Scientist: An isoleucine sits among histidines, arginines and glycines on a helical face of our target, a bacterial transcriptional regulator. The binder is a nanobody, numbered sequentially along its chain.

The target sequence: MHDRSEAIHRLKIVEGHIRGIQKMLEEDAYCIDVIRQIQAVQSSLNKVSTLLLEQHLNSCVITAVQGEDPKERERVLKEISDVFEAATRV

The starting nanobody: QVQLVESGGGLVQPGGSLRLSCAASRSISDFFMVGWYRQAPGKERESVASHFSLGNIEYADSVKGRFTISRDNAKNTVYLQMNSLKPEDTAVYYCTTFDPPNQEVSWGQGTQVTVSS

Here is the predicted structure of the unmutated complex.
Amino acid sequence: MHDRSEAIHRLKIVEGHIRGIQKMLEEDAYCIDVIRQIQAVQSSLNKVSTLLLEQHLNSCVITAVQGEDPKERERVLKEISDVFEAATRV
Amino acid sequence: QVQLVESGGGLVQPGGSLRLSCAASRSISDFFMVGWYRQAPGKERESVASHFSLGNIEYADSVKGRFTISRDNAKNTVYLQMNSLKPEDTAVYYCTTFDPPNQEVSWGQGTQVTVSS
Repeated sequence: MHDRSEAIHRLKIVEGHIRGIQKMLEEDAYCIDVIRQIQAVQSSLNKVSTLLLEQHLNSCVITAVQGEDPKERERVLKEISDVFEAATRV
Repeated sequence: QVQLVESGGGLVQPGGSLRLSCAASRSISDFFMVGWYRQAPGKERESVASHFSLGNIEYADSVKGRFTISRDNAKNTVYLQMNSLKPEDTAVYYCTTFDPPNQEVSWGQGTQVTVSS
């Protein structure tokens, strides 16, 4: 299991900021200001996705480098390809 | 890069009060969140209080009514006023900030709070 504490922390921050956006809407804030805040949330969520992908890639590389089984090494390289494809679909 | 330095911790008897300060190395006025977390021995770090840039403030249930977060943007300082302290509040308290343009989470080094008779 990888340390997920930073990703969880960032998600808690985003959660609190979303509650602020909800209050902006309840108070009839100007729509462009709300949209800008939504965009900031989107950017922060993308960073969380990137952190999780980076952690997974690092684990895959370490496994491939430290492994003694050539077939396991090839399996890990396929996982790296799959992670890269997932990152580029978004 | 934001450097955060906490101060104001110490030893206090149950029922006492402490005020923690967190000095930031630059302006905090535009951060998504400034806040306080704590970590007791053998436990995971937990949120205590969060002050969001949009004005909402959130507290852990265990500290509601006893702790107050505030900030002074002119001094780049975040405060945690802790009243009616209990032994369960014993922990290292960390200041934290989130700077959305840089997507940077920053942590202070921590200040020890010990509540013991």

How do they meet?

Colleague: Every structure and binding outcome here is a computed prediction, with no experimental measurement behind it. That isoleucine, target Ile13, lies against binder Phe32 and Met33 in CDR1, Phe52 in CDR2 and Phe98 in CDR3. To either side, binder Tyr37 and Trp107 meet target His9, and binder Glu58 forms a salt bridge with target Arg19. This design is our first template, the running best against which each variant is judged.

Scientist: Is binding diminished in the variant with Phe32 to Arg, Phe52 to Leu and Val105 to Lys?

Colleague: Yes, predicted binding is greatly diminished. In the template, Phe32 touches target Ile13, His17 and Ala40, Phe52 covers target Ile13 and Gly16, and Val105 in CDR3 meets target His9 and Arg10. The variant cannot be placed reliably. Added charge and lost rings may both matter.

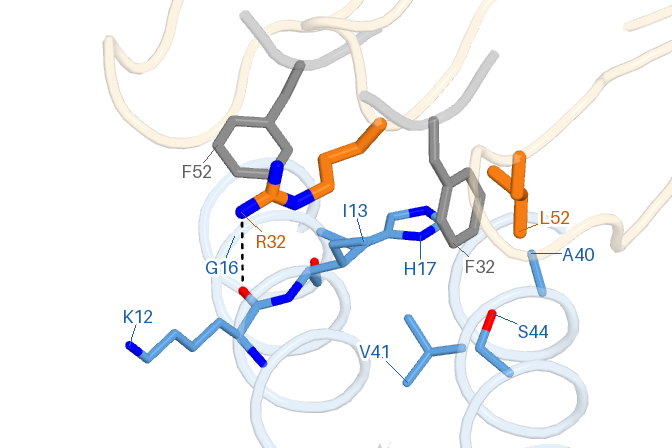
Phe32 to Arg and Phe52 to Leu, with old side chains gray, new ones orange, and target residues including Ile13 and His17 blue. The close-ups each come from a single predicted structure, whose polar contacts are dashed; only those that persist from model to model count as bonds in the text.

Scientist: Are Phe32 to Trp, Thr96 to Tyr and Glu104 to Lys likely to hurt the interaction?

Colleague: Yes, they are predicted to hurt it. The larger Trp32 reaches target Val41 and Ser44 but leaves Ile13. In CDR3, Tyr96 presses against target His9, Lys104 only grazes target Arg10 as glutamate does, and Val105 loses that arginine. No single mutation can be blamed.

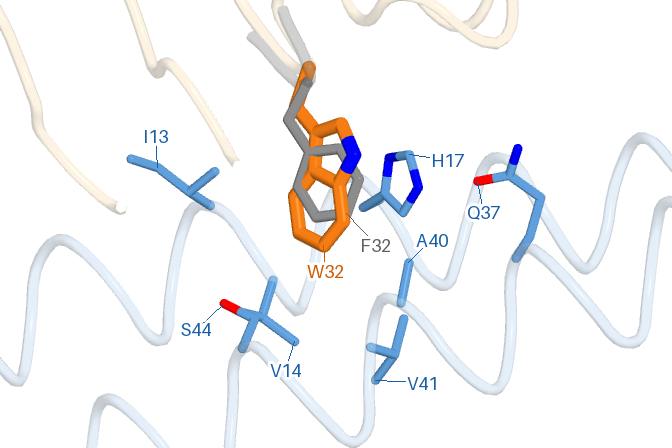
Phe32 to Trp near target His17, Ala40, Val41 and Ser44.

Scientist: Does Val105 to Ala reduce affinity?

Colleague: Yes, it reduces predicted affinity. Valine's branched side chain rests on target His9 and Arg10. Alanine is probably too short to do the same, though the variant has no dependable bound structure to confirm that.

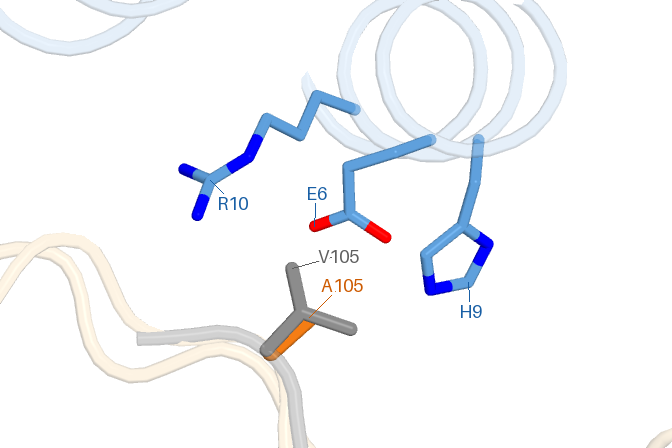
Val105 to Ala beside target His9 and Arg10.

Scientist: In what direction, if any, would Pro100 to Phe move binding?

Colleague: Upward, in the prediction, so this becomes the template. Pro100 in CDR3 has no consistent contact, whereas phenylalanine lies against target Ala40 and Ser43. Covering those small residues may outweigh binder Phe32 losing target Ile13.

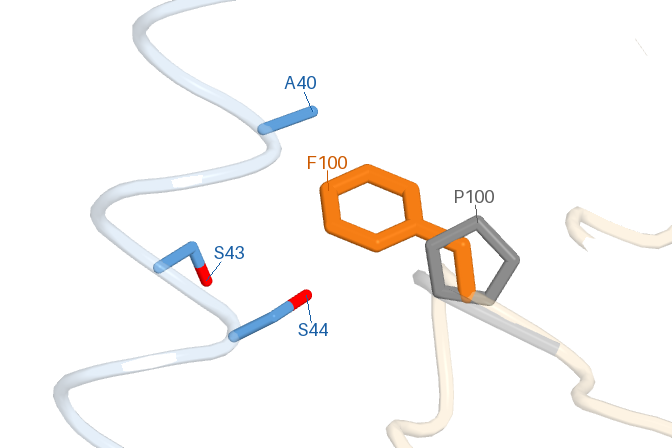
Pro100 to Phe beside target Ala40, Ser43 and Ser44.

Scientist: Is binding diminished in the Phe52 to Val variant?

Colleague: Yes, modelled binding falls sharply, and no convincing docked arrangement emerges. Target Gly16 has no side chain, leaving a flat patch beside Ile13. A ring can span both, while a short, branched valine probably cannot.

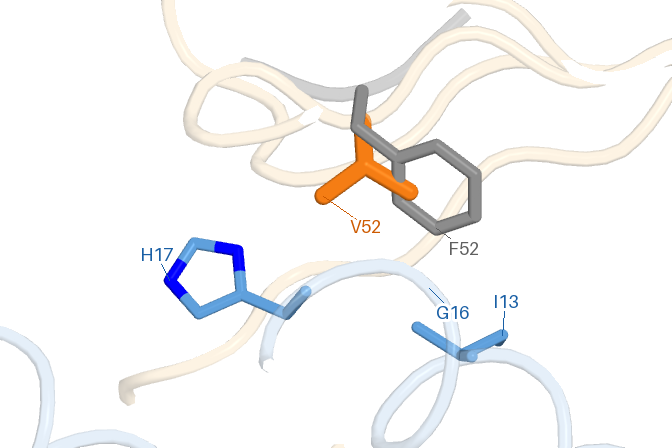
Phe52 to Val, overlaid on the template's pose, near target Ile13 and Gly16.

Scientist: Would Phe52 to Tyr, Leu54 to Ala and Phe100 to Ser hurt the interaction?

Colleague: Yes, they are expected to. Leu54 in CDR2 spans target His17, Gly20, Ile21, Met24 and Gln37, but alanine keeps only His17 and Gly20. Tyr52 retains the ring's contacts and adds target His17, while Ser100 merely brushes the target. Binder Gln103 also loses its hydrogen bond to target Ser44. Lost hydrophobic packing is a plausible cause.

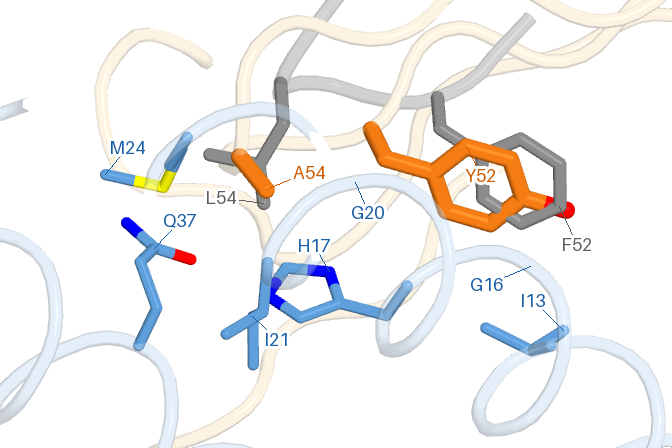
Leu54 to Ala and Phe52 to Tyr near target Ile13, His17, Gly20 and Met24.

Scientist: Does Thr96 to Tyr alone reduce affinity?

Colleague: Yes, computed affinity drops. Tyrosine packs against target His9, which threonine hardly reaches, but contacts shift elsewhere. Binder Ser53 and Phe100 gain target His17, while Phe32 loses target His17 and Ala40, and Phe100 loses target Ser43. The extra bulk may nudge the nanobody into a poorer fit.

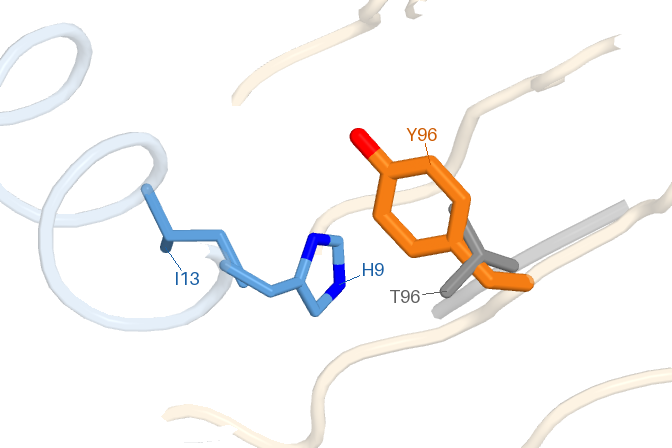
Thr96 to Tyr near target His9 and Ile13.

Scientist: Which way, if any, would Phe52 to Leu with Ser53 to Pro move binding?

Colleague: Steeply downward, by prediction, with no trustworthy placement. Leucine replaces the ring over target Ile13 and Gly16. Ser53 only skims target His17, but proline could distort the CDR2 backbone. Either might be responsible.

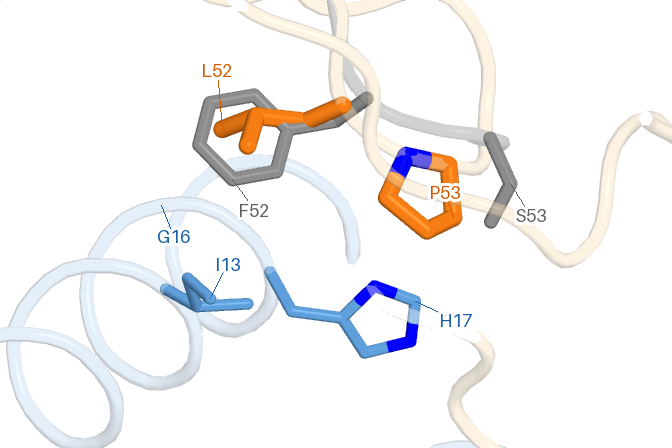
Phe52 to Leu and Ser53 to Pro, overlaid on the template's pose, near target Ile13, Gly16 and His17.

Scientist: Is binding diminished with Phe32 to Leu and Pro101 to Lys?

Colleague: No, predicted binding is enhanced, and both mutations join the template. Leu32 keeps target His17 and gives up Ala40, while neither residue at 101 in CDR3 makes a lasting contact. The contacts do not explain the gain.

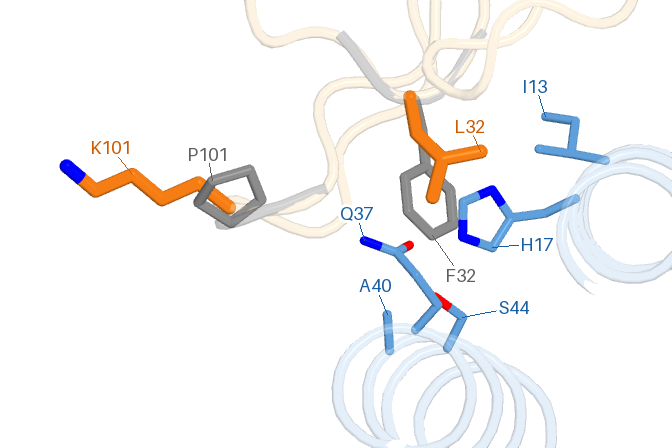
Phe32 to Leu and Pro101 to Lys, with target His17, Gln37 and Ala40.

Scientist: Are Phe52 to Tyr, Phe100 to Ser and Glu104 to Asp likely to hurt?

Colleague: No, they are predicted to help, and this becomes the template. Tyr52 covers target Ile13, Gly16 and His17 and adds a hydrogen bond to the Ile13 backbone. That may offset Ser100 giving up target Ala40 and Ser43, Asp104 losing a faint contact with target Arg10, and Leu54 leaving target Ile21. The earlier variant with Tyr52 and Ser100 also carries Ala54, which casts suspicion on that alanine, although other positions differ too.

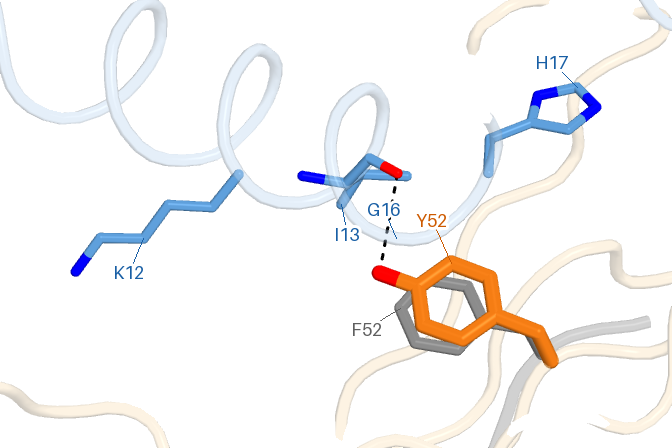
Phe52 to Tyr beside target Ile13, Gly16 and His17.

Scientist: Does Phe98 to Asn reduce affinity?

Colleague: Yes, it greatly reduces predicted affinity. Asparagine still touches target Ile13, but a small polar amide is presumably a poor substitute for a ring against that hydrophobic side chain. Binder Tyr52 also loses its hydrogen bond to the target backbone.

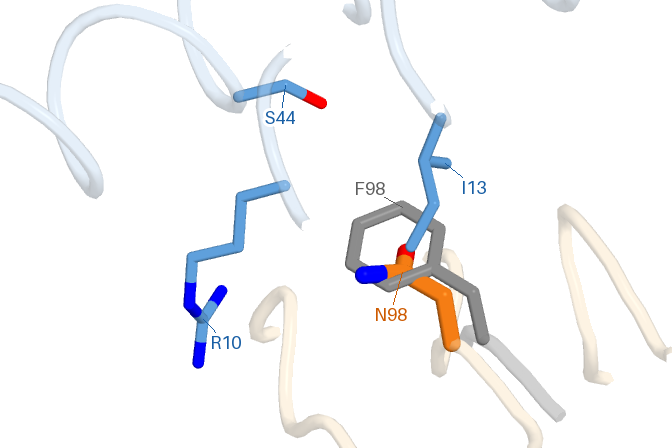
Phe98 to Asn near target Arg10, Ile13 and Ser44.

Scientist: In what direction, if any, would Tyr52 to Arg, Thr96 to Asn and Gln103 to Tyr move binding?

Colleague: Far downward, in the prediction. The template's Gln103 in CDR3 hydrogen-bonds to target Ser44, lies against target Lys47, and uses its backbone to bond to target Arg10. Replacing it along with the Tyr52 ring may disturb separate anchors, while Thr96 has little contact to lose. The variant's placement is too uncertain to tell.

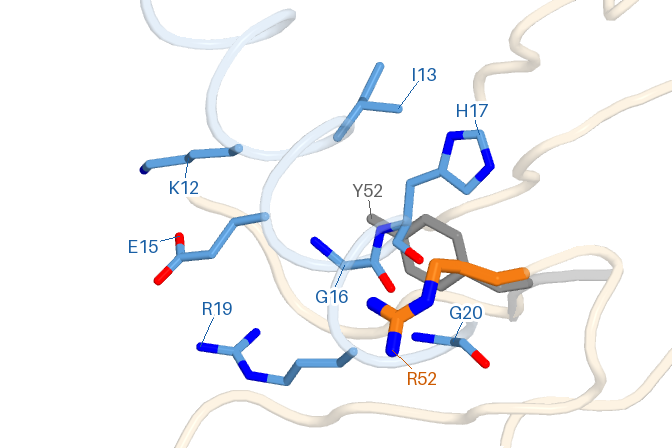
Tyr52 to Arg, overlaid on the template's pose, near target Ile13, Gly16 and His17.

Scientist: Is binding diminished with Tyr52 to His, Leu54 to Phe and Asn56 to Asp?

Colleague: Yes, computed binding is much diminished. His52 keeps only target Gly16, losing Ile13 and His17. Phe54 adds target His17, and Asp56 in CDR2 trades a hydrogen bond to the target's Gly16 backbone for a salt bridge with its Lys23. The new contacts apparently cannot make up for the lost ones.

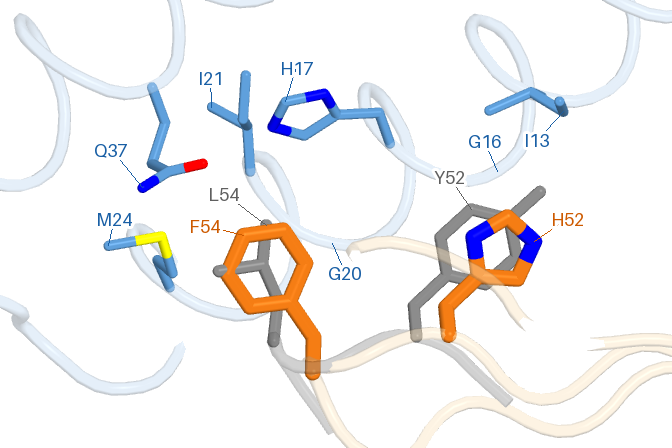
Leu54 to Phe and Tyr52 to His near target Ile13, Gly16, His17 and Met24.

Scientist: Is Asn56 to Ser likely to hurt the interaction?

Colleague: Yes, it is predicted to. Serine scarcely reaches target Gly16 and seems too short for asparagine's hydrogen bond. The bond from Tyr52 to target Ile13 also disappears, suggesting that Asn56 helps position the loop.

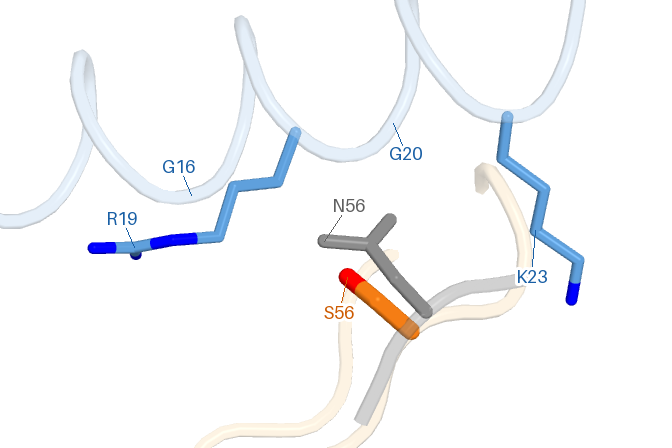
Asn56 to Ser near target Gly16, Arg19 and Gly20.

Scientist: Do Tyr52 to Arg and Val105 to Ala reduce affinity?

Colleague: Yes, expected affinity falls greatly, and the bound arrangement is unresolved. Ala105 alone is unfavorable on an earlier template. A flexible, charged arginine in place of the ring over target Ile13 and Gly16 probably adds to the cost.

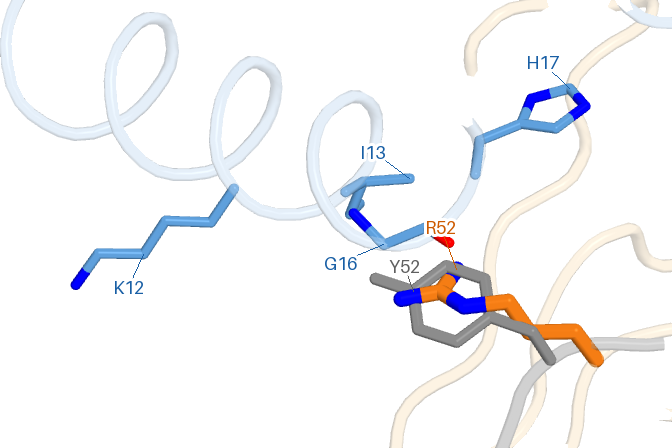
Tyr52 to Arg near target Lys12, Ile13, Gly16 and His17.

Scientist: Which way, if any, would Leu32 to Ile move binding?

Colleague: Neither way: predicted binding stays about the same, and the template keeps leucine. Both side chains rest on target His17, which seems to tolerate either branching pattern.

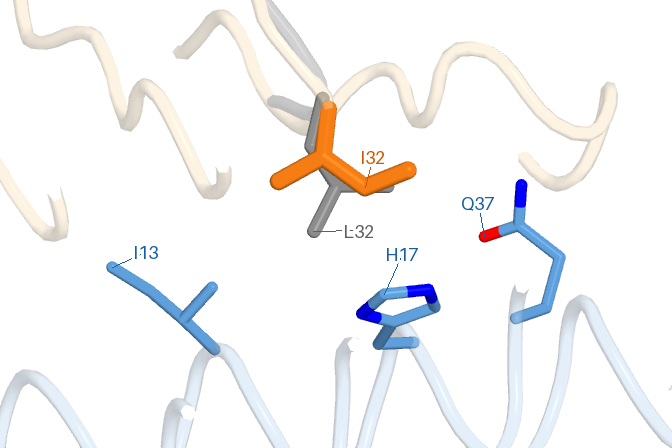
Leu32 to Ile near target Ile13, His17 and Gln37.

Scientist: Which design is best overall?

Colleague: The one carrying Phe32 to Leu, Phe52 to Tyr, Pro100 to Ser, Pro101 to Lys and Glu104 to Asp. Its predicted binding is far better than the starting design's, with moderate confidence in the interface.

Its sequence: QVQLVESGGGLVQPGGSLRLSCAASRSISDFLMVGWYRQAPGKERESVASHYSLGNIEYADSVKGRFTISRDNAKNTVYLQMNSLKPEDTAVYYCTTFDSKNQDVSWGQGTQVTVSS

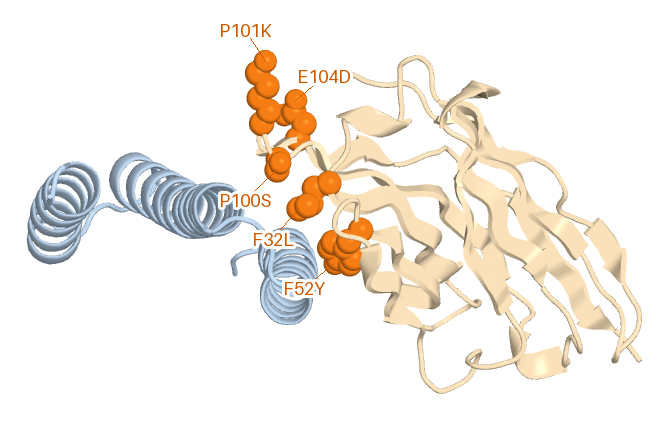
The whole final complex, with the target pale blue, the binder pale orange, and side chains that differ from the start as orange spheres.

Scientist: What does this target want from a binder?

Colleague: The predictions favor aromatic rings at binder positions 52 and 98 around target Ile13, with Tyr52 also bonding to the helix backbone. They favor Asn56 reaching the backbone of target Gly16, Val105 against target His9 and Arg10 and, less certainly, Leu54 over target Gly20 and Met24. Binder Met33, Tyr37, Glu58, Gln103 and Trp107 complete the interface, though none is changed on its own. Position 32 accepts leucine or isoleucine.

The mutations to avoid are those that replace the phenylalanine or tyrosine ring at 52 with something smaller or charged, put a small polar residue at 98, shorten 56 or 105, or put a bulky tyrosine at 96.